Designing a nanobody against a phage tail assembly chaperone

The target is a tail assembly chaperone protein from unclassified Caudoviricetes, possibly a single domain of it: MIINGKEITAKPIDFNATIELNDLGGDIYSFGTKPLAALRAYLAYCEGVSAEEAGQEIEAHIIGGGGLSDLSTAFMKACDDSAFFKAMITKAKTAEKKQAKNA

The starting nanobody, numbered sequentially along its chain, is: QVQLQESGGGLVQSGGSLRLSCAASRNISSFLAMGWYRQAPGNQRELVASIFGSGLPSYVDSVKGRFTISRDIAENTVYLQMNSLNPEDTAVYYCKGLIYAGGYFYEYWGKGTQVTVSS

Co-folded model of the target and the binder:
Amino acid sequence: MIINGKEITAKPIDFNATIELNDLGGDIYSFGTKPLAALRAYLAYCEGVSAEEAGQEIEAHIIGGGGLSDLSTAFMKACDDSAFFKAMITKAKTAEKKQAKNA
Amino acid sequence: QVQLQESGGGLVQSGGSLRLSCAASRNISSFLAMGWYRQAPGNQRELVASIFGSGLPSYVDSVKGRFTISRDIAENTVYLQMNSLNPEDTAVYYCKGLIYAGGYFYEYWGKGTQVTVSS
């Protein structure tokens, strides 16, 4: 993806990435309500920079006429491809089976 | 537990338009994200557009400027307006929802709707 004229390689989201994203101010468990914080954290994570530096890059990108779709798409693809997310979804299916049995 | 039902697919000429709908059985603002994915024969299912629970949309490069994802919260429905269609857009289109609740991620898929674009 290209943010503020810089080409940035999207990084995969494993369990350790979820901890780093939270430390950068992006909560992967609630990103639906705070998508801009999640996107800033993901950009910072991908570059290995602070959340503040990533935020300044996003602002400059938007002022220069850029949009957030590439960053949002990279984040969503990383979630889709994440072995961690897939494992959590598998555990949810098992829990739903147990709840249906008890109903 | 959540049901997603797509509609609005069909056959359309190149350059034409279609509007896909995805009706959800739950409040769509409660999803982390909802999105449209498509799968052509012999290919993997790929992201087309997404919308966060807040309403923030995103698009892959191949559909930017042609497709619009939107929603109607009162109807619990997400839409994909597809304009300037070309044969490369031919695929089964799927609606997906992602939720985090009770310590788990939940992923729900619709059954899909066929979109066919003729030259």

All structures and binding outcomes here are computed predictions rather than measurements.

Trial 1. The mutations S58H and Y59L, both in CDR2, make a far poorer predicted binder. In the parent sequence, Ser58 rests against target Ser69, and the backbone of Tyr59 hydrogen-bonds to target Thr73. The variant has no reliable modelled pose. Histidine may crowd a spot that suits serine, but the two mutations cannot be judged separately.

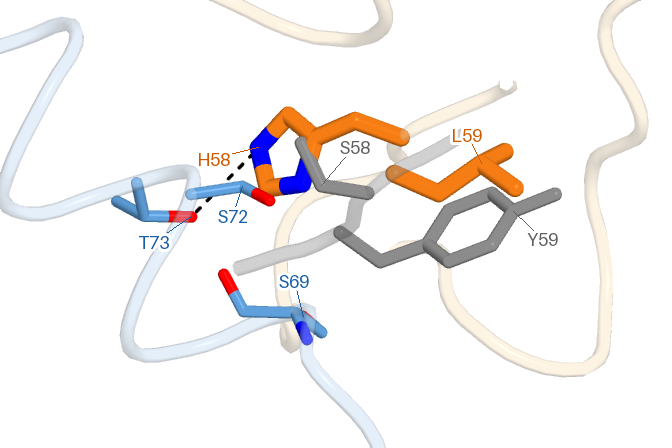
S58H and Y59L near target Ser69, Ser72 and Thr73, with old side chains in gray, new ones in orange and target residues in blue. Dashes in these pictures mark polar contacts in a single prediction; only those that persist from model to model count as bonds in the text.

Trial 2. With L32P in CDR1 and L56G in CDR2, the nanobody is predicted to bind much more weakly. Its Leu32 normally touches target Ser30 and Phe31, and its Leu56 touches target Pro35. The variant cannot be placed with confidence. Proline restricts the backbone and glycine removes a side chain, so either could disturb its loop.

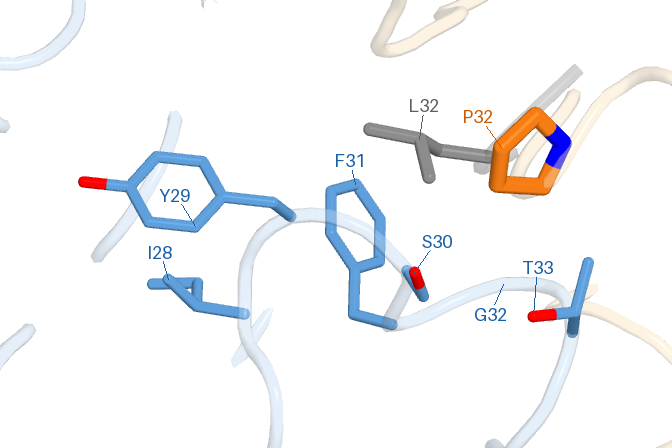
L32P beside the target stretch from Ile28 to Thr33.

Trial 3. S58Y is paired with F105L in CDR3, and the predicted effect is strongly negative. The parent's Phe105 lies among target Ile28, Tyr29, Phe85 and Met88, a hydrophobic patch that leucine may fill less well. Tyrosine also adds bulk where Ser58 meets target Ser69. No dependable pose emerges to tell these explanations apart.

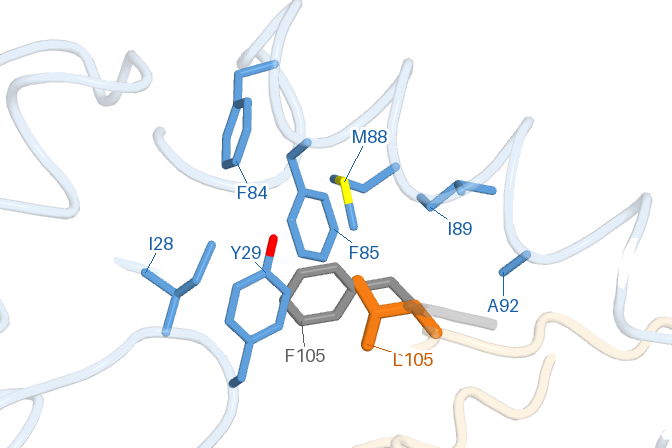
F105L with target Ile28, Tyr29, Phe85, Met88 and their neighbors.

Trial 4. The single CDR2 mutation F52L is far inferior by the score. The parent's Phe52 sits against target Phe31, Pro35, Phe75 and Met76, and with leucine the prediction settles on no convincing complex. Since both side chains are hydrophobic, we can infer that this site needs the size or flat face of an aromatic ring.

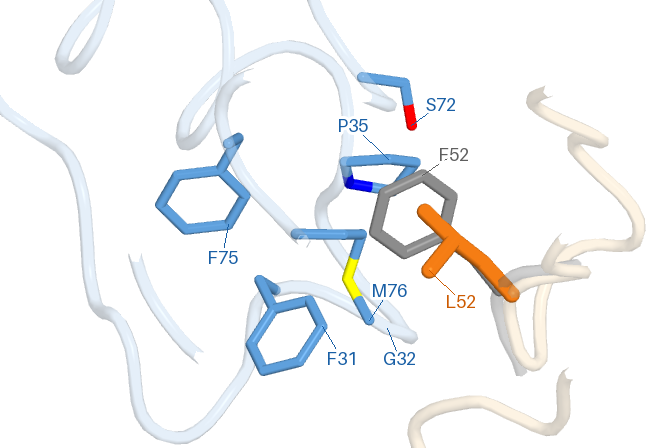
F52L among target Phe31, Pro35, Phe75 and Met76.

Trial 5. Combining L32I with Y100F in CDR3 gives a design predicted to bind far worse. In the parent, Leu32 contacts target Ser30 and Phe31, while Tyr100 leans on target Tyr29. One mutation moves a branch closer to the backbone and the other removes a hydroxyl. The pose becomes uncertain, and the old contacts do not explain why such modest changes cost so much.

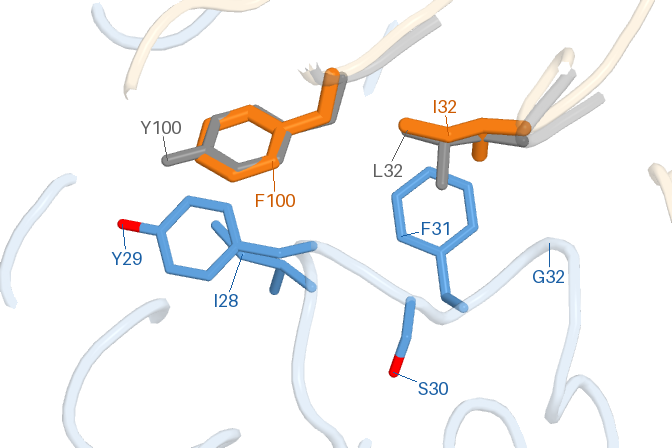
L32I and Y100F beside target Ile28 through Gly32.

Trial 6. L32Q and F52W together yield a better predicted binder. The nanobody's Gln32 keeps the contacts leucine made and adds hydrogen bonds to the backbone of target Tyr29, Phe31 and Gly32. Its Trp52 retains the hydrophobic partners of phenylalanine and also reaches target Leu39 and Ser72, although binder Leu56 slips away from target Pro35. An amide suits exposed backbone and a larger ring suits a broad hydrophobic site, so both mutations may contribute. This variant becomes the parent sequence.

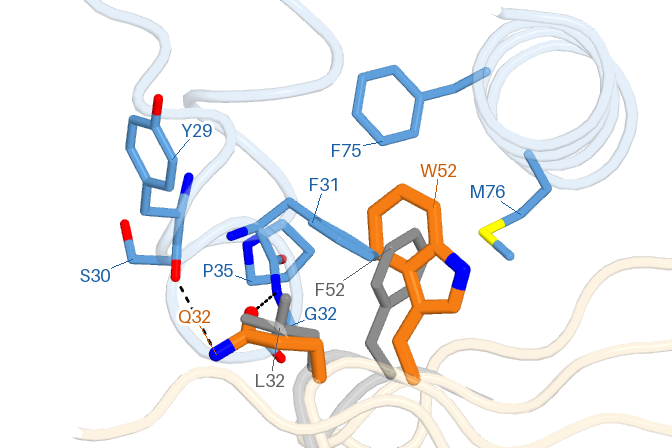
F52W and L32Q with target Tyr29 through Gly32, Pro35, Phe75 and Met76.

Trial 7. S58F alone has a large negative predicted effect. The parent's Ser58 now lies against target Ser72 and Thr73, and phenylalanine leaves no trustworthy pose. Histidine, tyrosine and phenylalanine at this position have all accompanied large drops, which suggests there is too little room for a ring against the target helix.

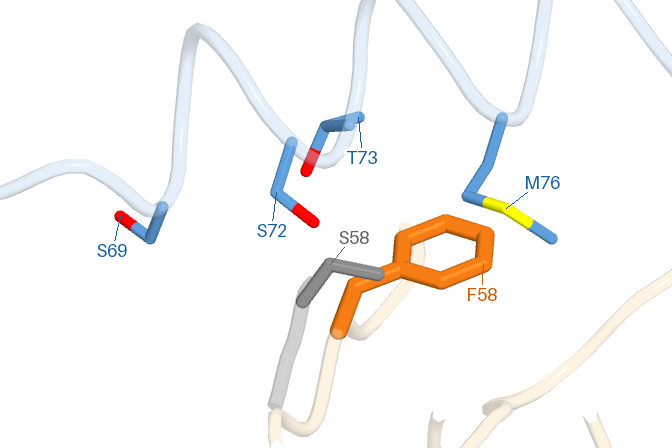
S58F facing target Ser69, Ser72, Thr73 and Met76.

Trial 8. The variant carrying L56E and Y59F is predicted to bind much worse. The parent's Leu56 only grazes target Pro35, Leu39, Leu68 and Ser72, while its Tyr59 backbone hydrogen-bonds to target Ser69 and Thr73. No clear binding mode is found for the variant. Phenylalanine could in principle keep those backbone bonds, and a charge is unwelcome near hydrophobic residues, but neither mutation is isolated.

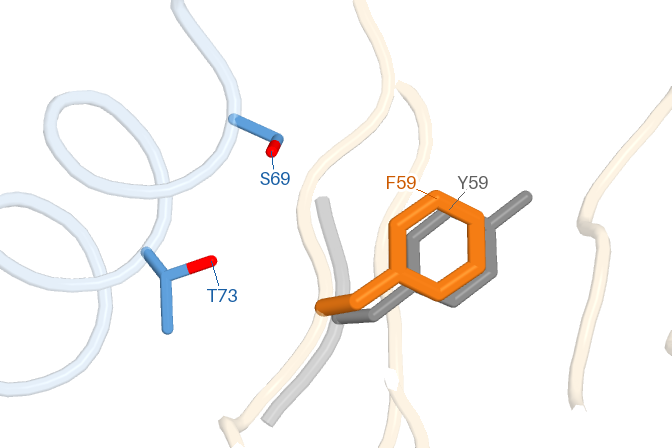
Y59F near target Ser69 and Thr73.

Trial 9. L56Y by itself is inferior by the score. Where leucine only skims the surface, the nanobody's Tyr56 presses against target Leu39, Leu68 and Ser72. The added contact does not explain the outcome, and it shows that touching more of the target need not improve a design. The parent keeps Leu56.

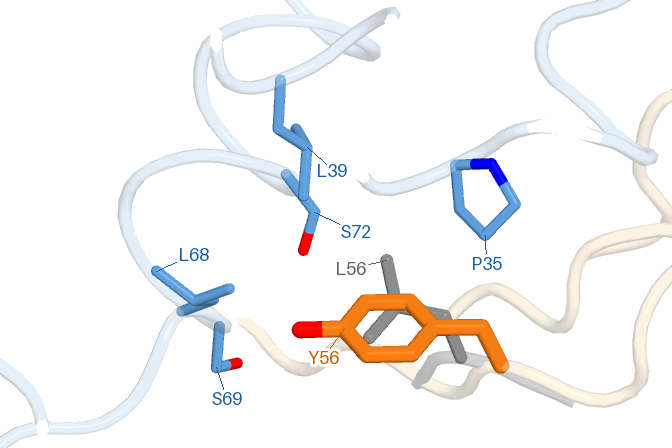
L56Y with target Pro35, Leu39, Leu68, Ser69 and Ser72.

Trial 10. Two CDR3 mutations, Y100N and G103T, give a nanobody predicted to bind more tightly. Its Asn100 stays against target Tyr29, as tyrosine did, and adds a hydrogen bond to that residue's backbone. Position 103, previously without a steady contact, now bonds to target Tyr29 through its own backbone, while binder Gln32 gives up its bond there. Asparagine plausibly complements the exposed target loop, and threonine may steady CDR3. Both mutations are carried forward.

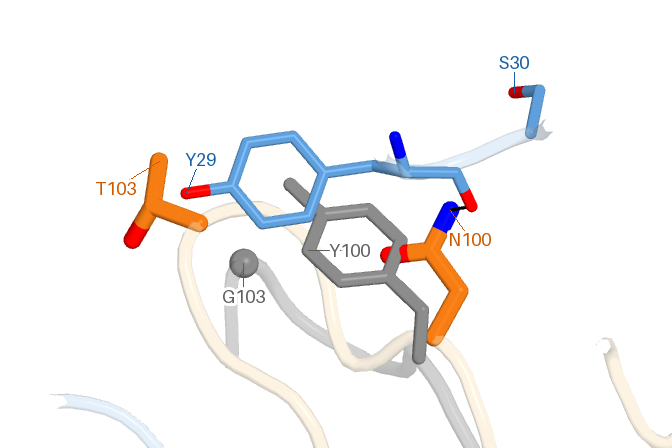
Y100N and G103T beside target Tyr29 and Ser30.

Trial 11. With A33I in CDR1, the design is a poorer predicted binder. Isoleucine touches the same target residues as alanine, Phe31 and Met76. However, the nanobody's Trp52 loses contact with target Gly32 and Met76, and its Gln32 with target Ser30. The branched side chain probably displaces these neighbors, a cost that new contacts from binder Leu56 and Phe105 do not repay.

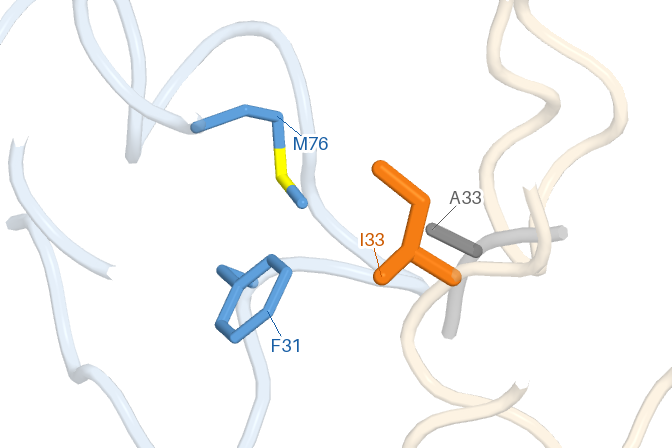
A33I against target Phe31 and Met76.

Trial 12. For Y104H with Y108L, both in CDR3, the predicted effect is negative. The parent's Tyr104 spans target Met88, Lys91 and Ala92, whereas histidine reaches only Met88. Its Tyr108 hydrogen-bonds to target Glu96, which leucine cannot do, touching target Ala92 instead. Either the reduced coverage of the helix or the lost bond could account for the decline.

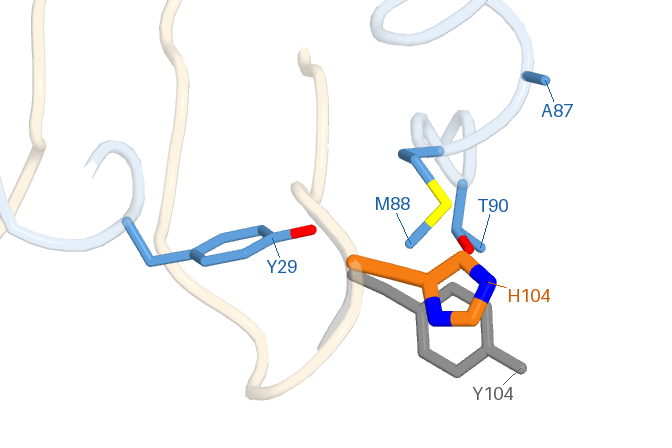
Y104H near target Tyr29, Ala87, Met88 and Thr90, with the old binder laid onto the new pose.

Trial 13. G53A and P57T, both in CDR2, are together superior by the score. The methyl group of Ala53 meets target Gly32, which glycine hardly reached, and binder Ser54 gains a hydrogen bond to the Gly32 backbone. Thr57, like the proline before it, only brushes target Ser69 and Ser72. Farther away, binder Glu107 loses a salt bridge to target Lys93, and binder Tyr108 lets go of target Glu96. A closer fit around target Gly32 is a plausible cause of the gain, though threonine may also help shape the loop. Both mutations join the parent sequence.

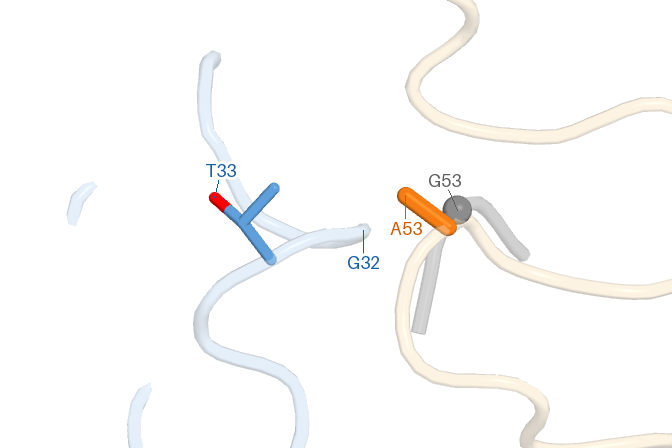
G53A next to target Gly32 and Thr33.

Trial 14. Introducing K96P and F105E into CDR3 produces a far poorer predicted binder. The parent's Lys96 forms a salt bridge with target Asp80, and its Phe105 nestles against target Tyr29, Phe31 and Phe85. The variant has no credible pose. Proline cannot make the salt bridge and glutamate brings a charge to an aromatic cluster, so either mutation might be enough.

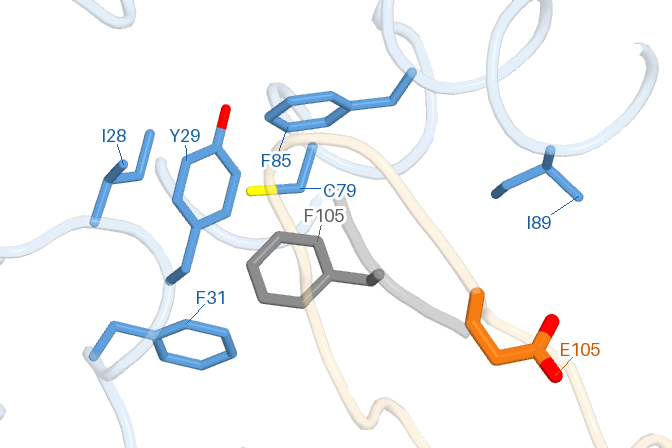
F105E among target Ile28, Tyr29, Phe31, Cys79, Phe85 and Ile89, with the variant laid onto the earlier design's pose.

Trial 15. With Y104F alone, the nanobody is predicted to bind better. Its Phe104 keeps tyrosine's contacts with target Met88, Ile89 and Ala92 and extends to target Phe85. In CDR2, binder Ser58 also gains a hydrogen bond to target Ser72. Removing the hydroxyl probably lets the ring settle into a nonpolar surface, consistent with the narrower contact made by the polar histidine. Phe104 is carried forward.

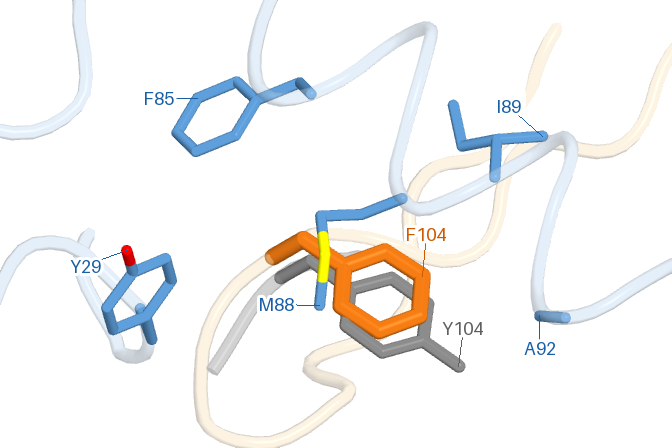
Y104F with target Tyr29, Phe85, Met88, Ile89 and Ala92.

Trial 16. L56V together with L98H in CDR3 is predicted to bind more weakly. Valine makes firmer contact with target Pro35 than leucine did, and histidine touches target Phe31 just as Leu98 did. Nearby contacts rearrange, with binder Gln32 leaving target Tyr29 and binder Ser50 leaving target Met76. A polar ring may suit Phe31 less well, but the contacts offer no clear explanation.

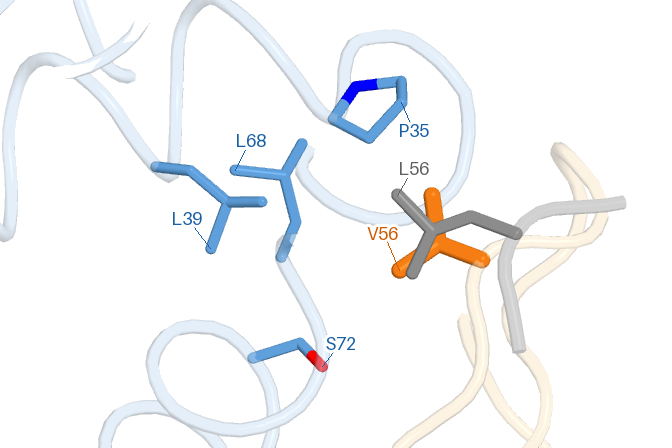
L56V near target Pro35, Leu39, Leu68 and Ser72.

Trial 17. W52F and T103G restore two starting residues, and the result is far inferior by the score. The nanobody's Phe52 falls short of target Leu39 and Phe75, both of which tryptophan reaches. Its Gly103 loses the backbone hydrogen bond to target Tyr29, and its Ser54 loses a bond to the backbone of target Gly32. This supports the value of Trp52 and Thr103 as a pair without showing which matters more.

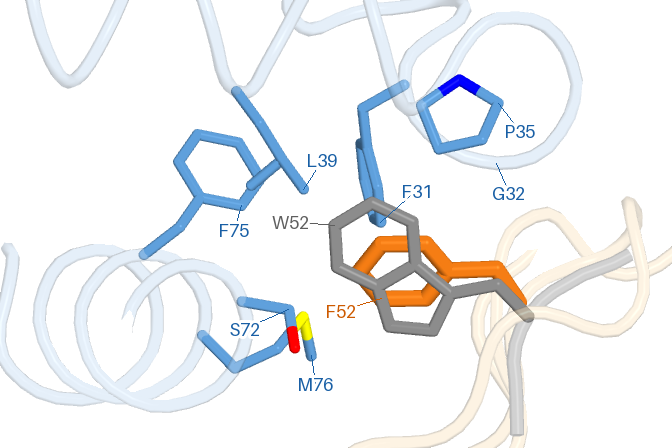
W52F among target Phe31, Gly32, Pro35, Leu39, Ser72, Phe75 and Met76.

Trial 18. The CDR3 mutations F104L and F105Y have a negative predicted effect. Leu104 holds on to target Met88 but loses Phe85, Ile89 and Ala92. Tyr105 keeps the aromatic partners of phenylalanine, touches target Ile89 and hydrogen-bonds to the backbone of target Ile28. The lost coverage at binder position 104 seems the likelier cause, although tyrosine is not tested alone. The parent sequence stays as it is.

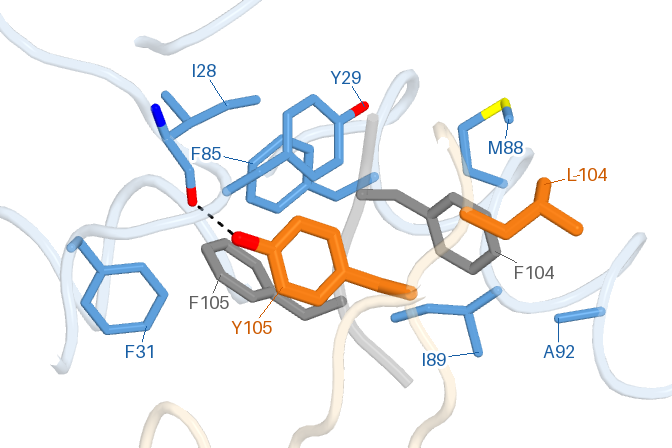
F105Y and F104L with target Ile28, Tyr29, Phe31, Phe85, Met88, Ile89 and Ala92.

The best design overall comes from trial 15 and carries L32Q, F52W, G53A, P57T, Y100N, G103T and Y104F. It has a confidently modelled interface and is predicted to bind far better than the starting nanobody.

Its sequence is: QVQLQESGGGLVQSGGSLRLSCAASRNISSFQAMGWYRQAPGNQRELVASIWASGLTSYVDSVKGRFTISRDIAENTVYLQMNSLNPEDTAVYYCKGLINAGTFFYEYWGKGTQVTVSS

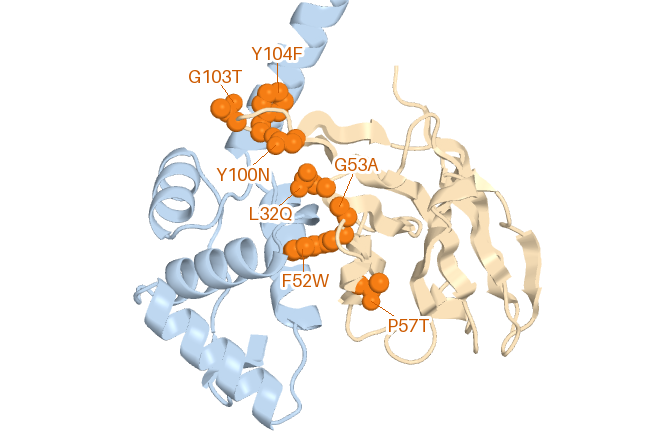
The whole final complex, with the target in pale blue, the binder in pale orange and the side chains that differ from the start as orange spheres.

Against this target, the predictions favor large aromatic side chains on the hydrophobic surfaces. Binder Trp52 covers the site formed by target Phe31, Pro35, Leu39, Phe75 and Met76. Binder Phe104 lies along target Phe85, Met88, Ile89 and Ala92, where it is preferred to tyrosine, and binder Phe105 joins target Tyr29, Phe31 and Phe85.

Along the target stretch from Tyr29 to Gly32, the favored designs offer hydrogen-bond partners: binder Gln32, Ser54 and Asn100, and the backbone of Thr103. They also keep Lys96 and framework Tyr37 paired with target Asp80, and framework Lys64 with target Asp70, though none of these pairings is tested alone. Close to the target surface they use small residues, namely Ala33, Ala53 and Ser58.

The clearest things to avoid, by these predictions, are leucine at binder position 52, a ring at 58, and extra bulk at 33 or 56. Evidence from paired mutations also argues against shrinking the rings at 104 and 105 or bringing a charge to the hydrophobic patches.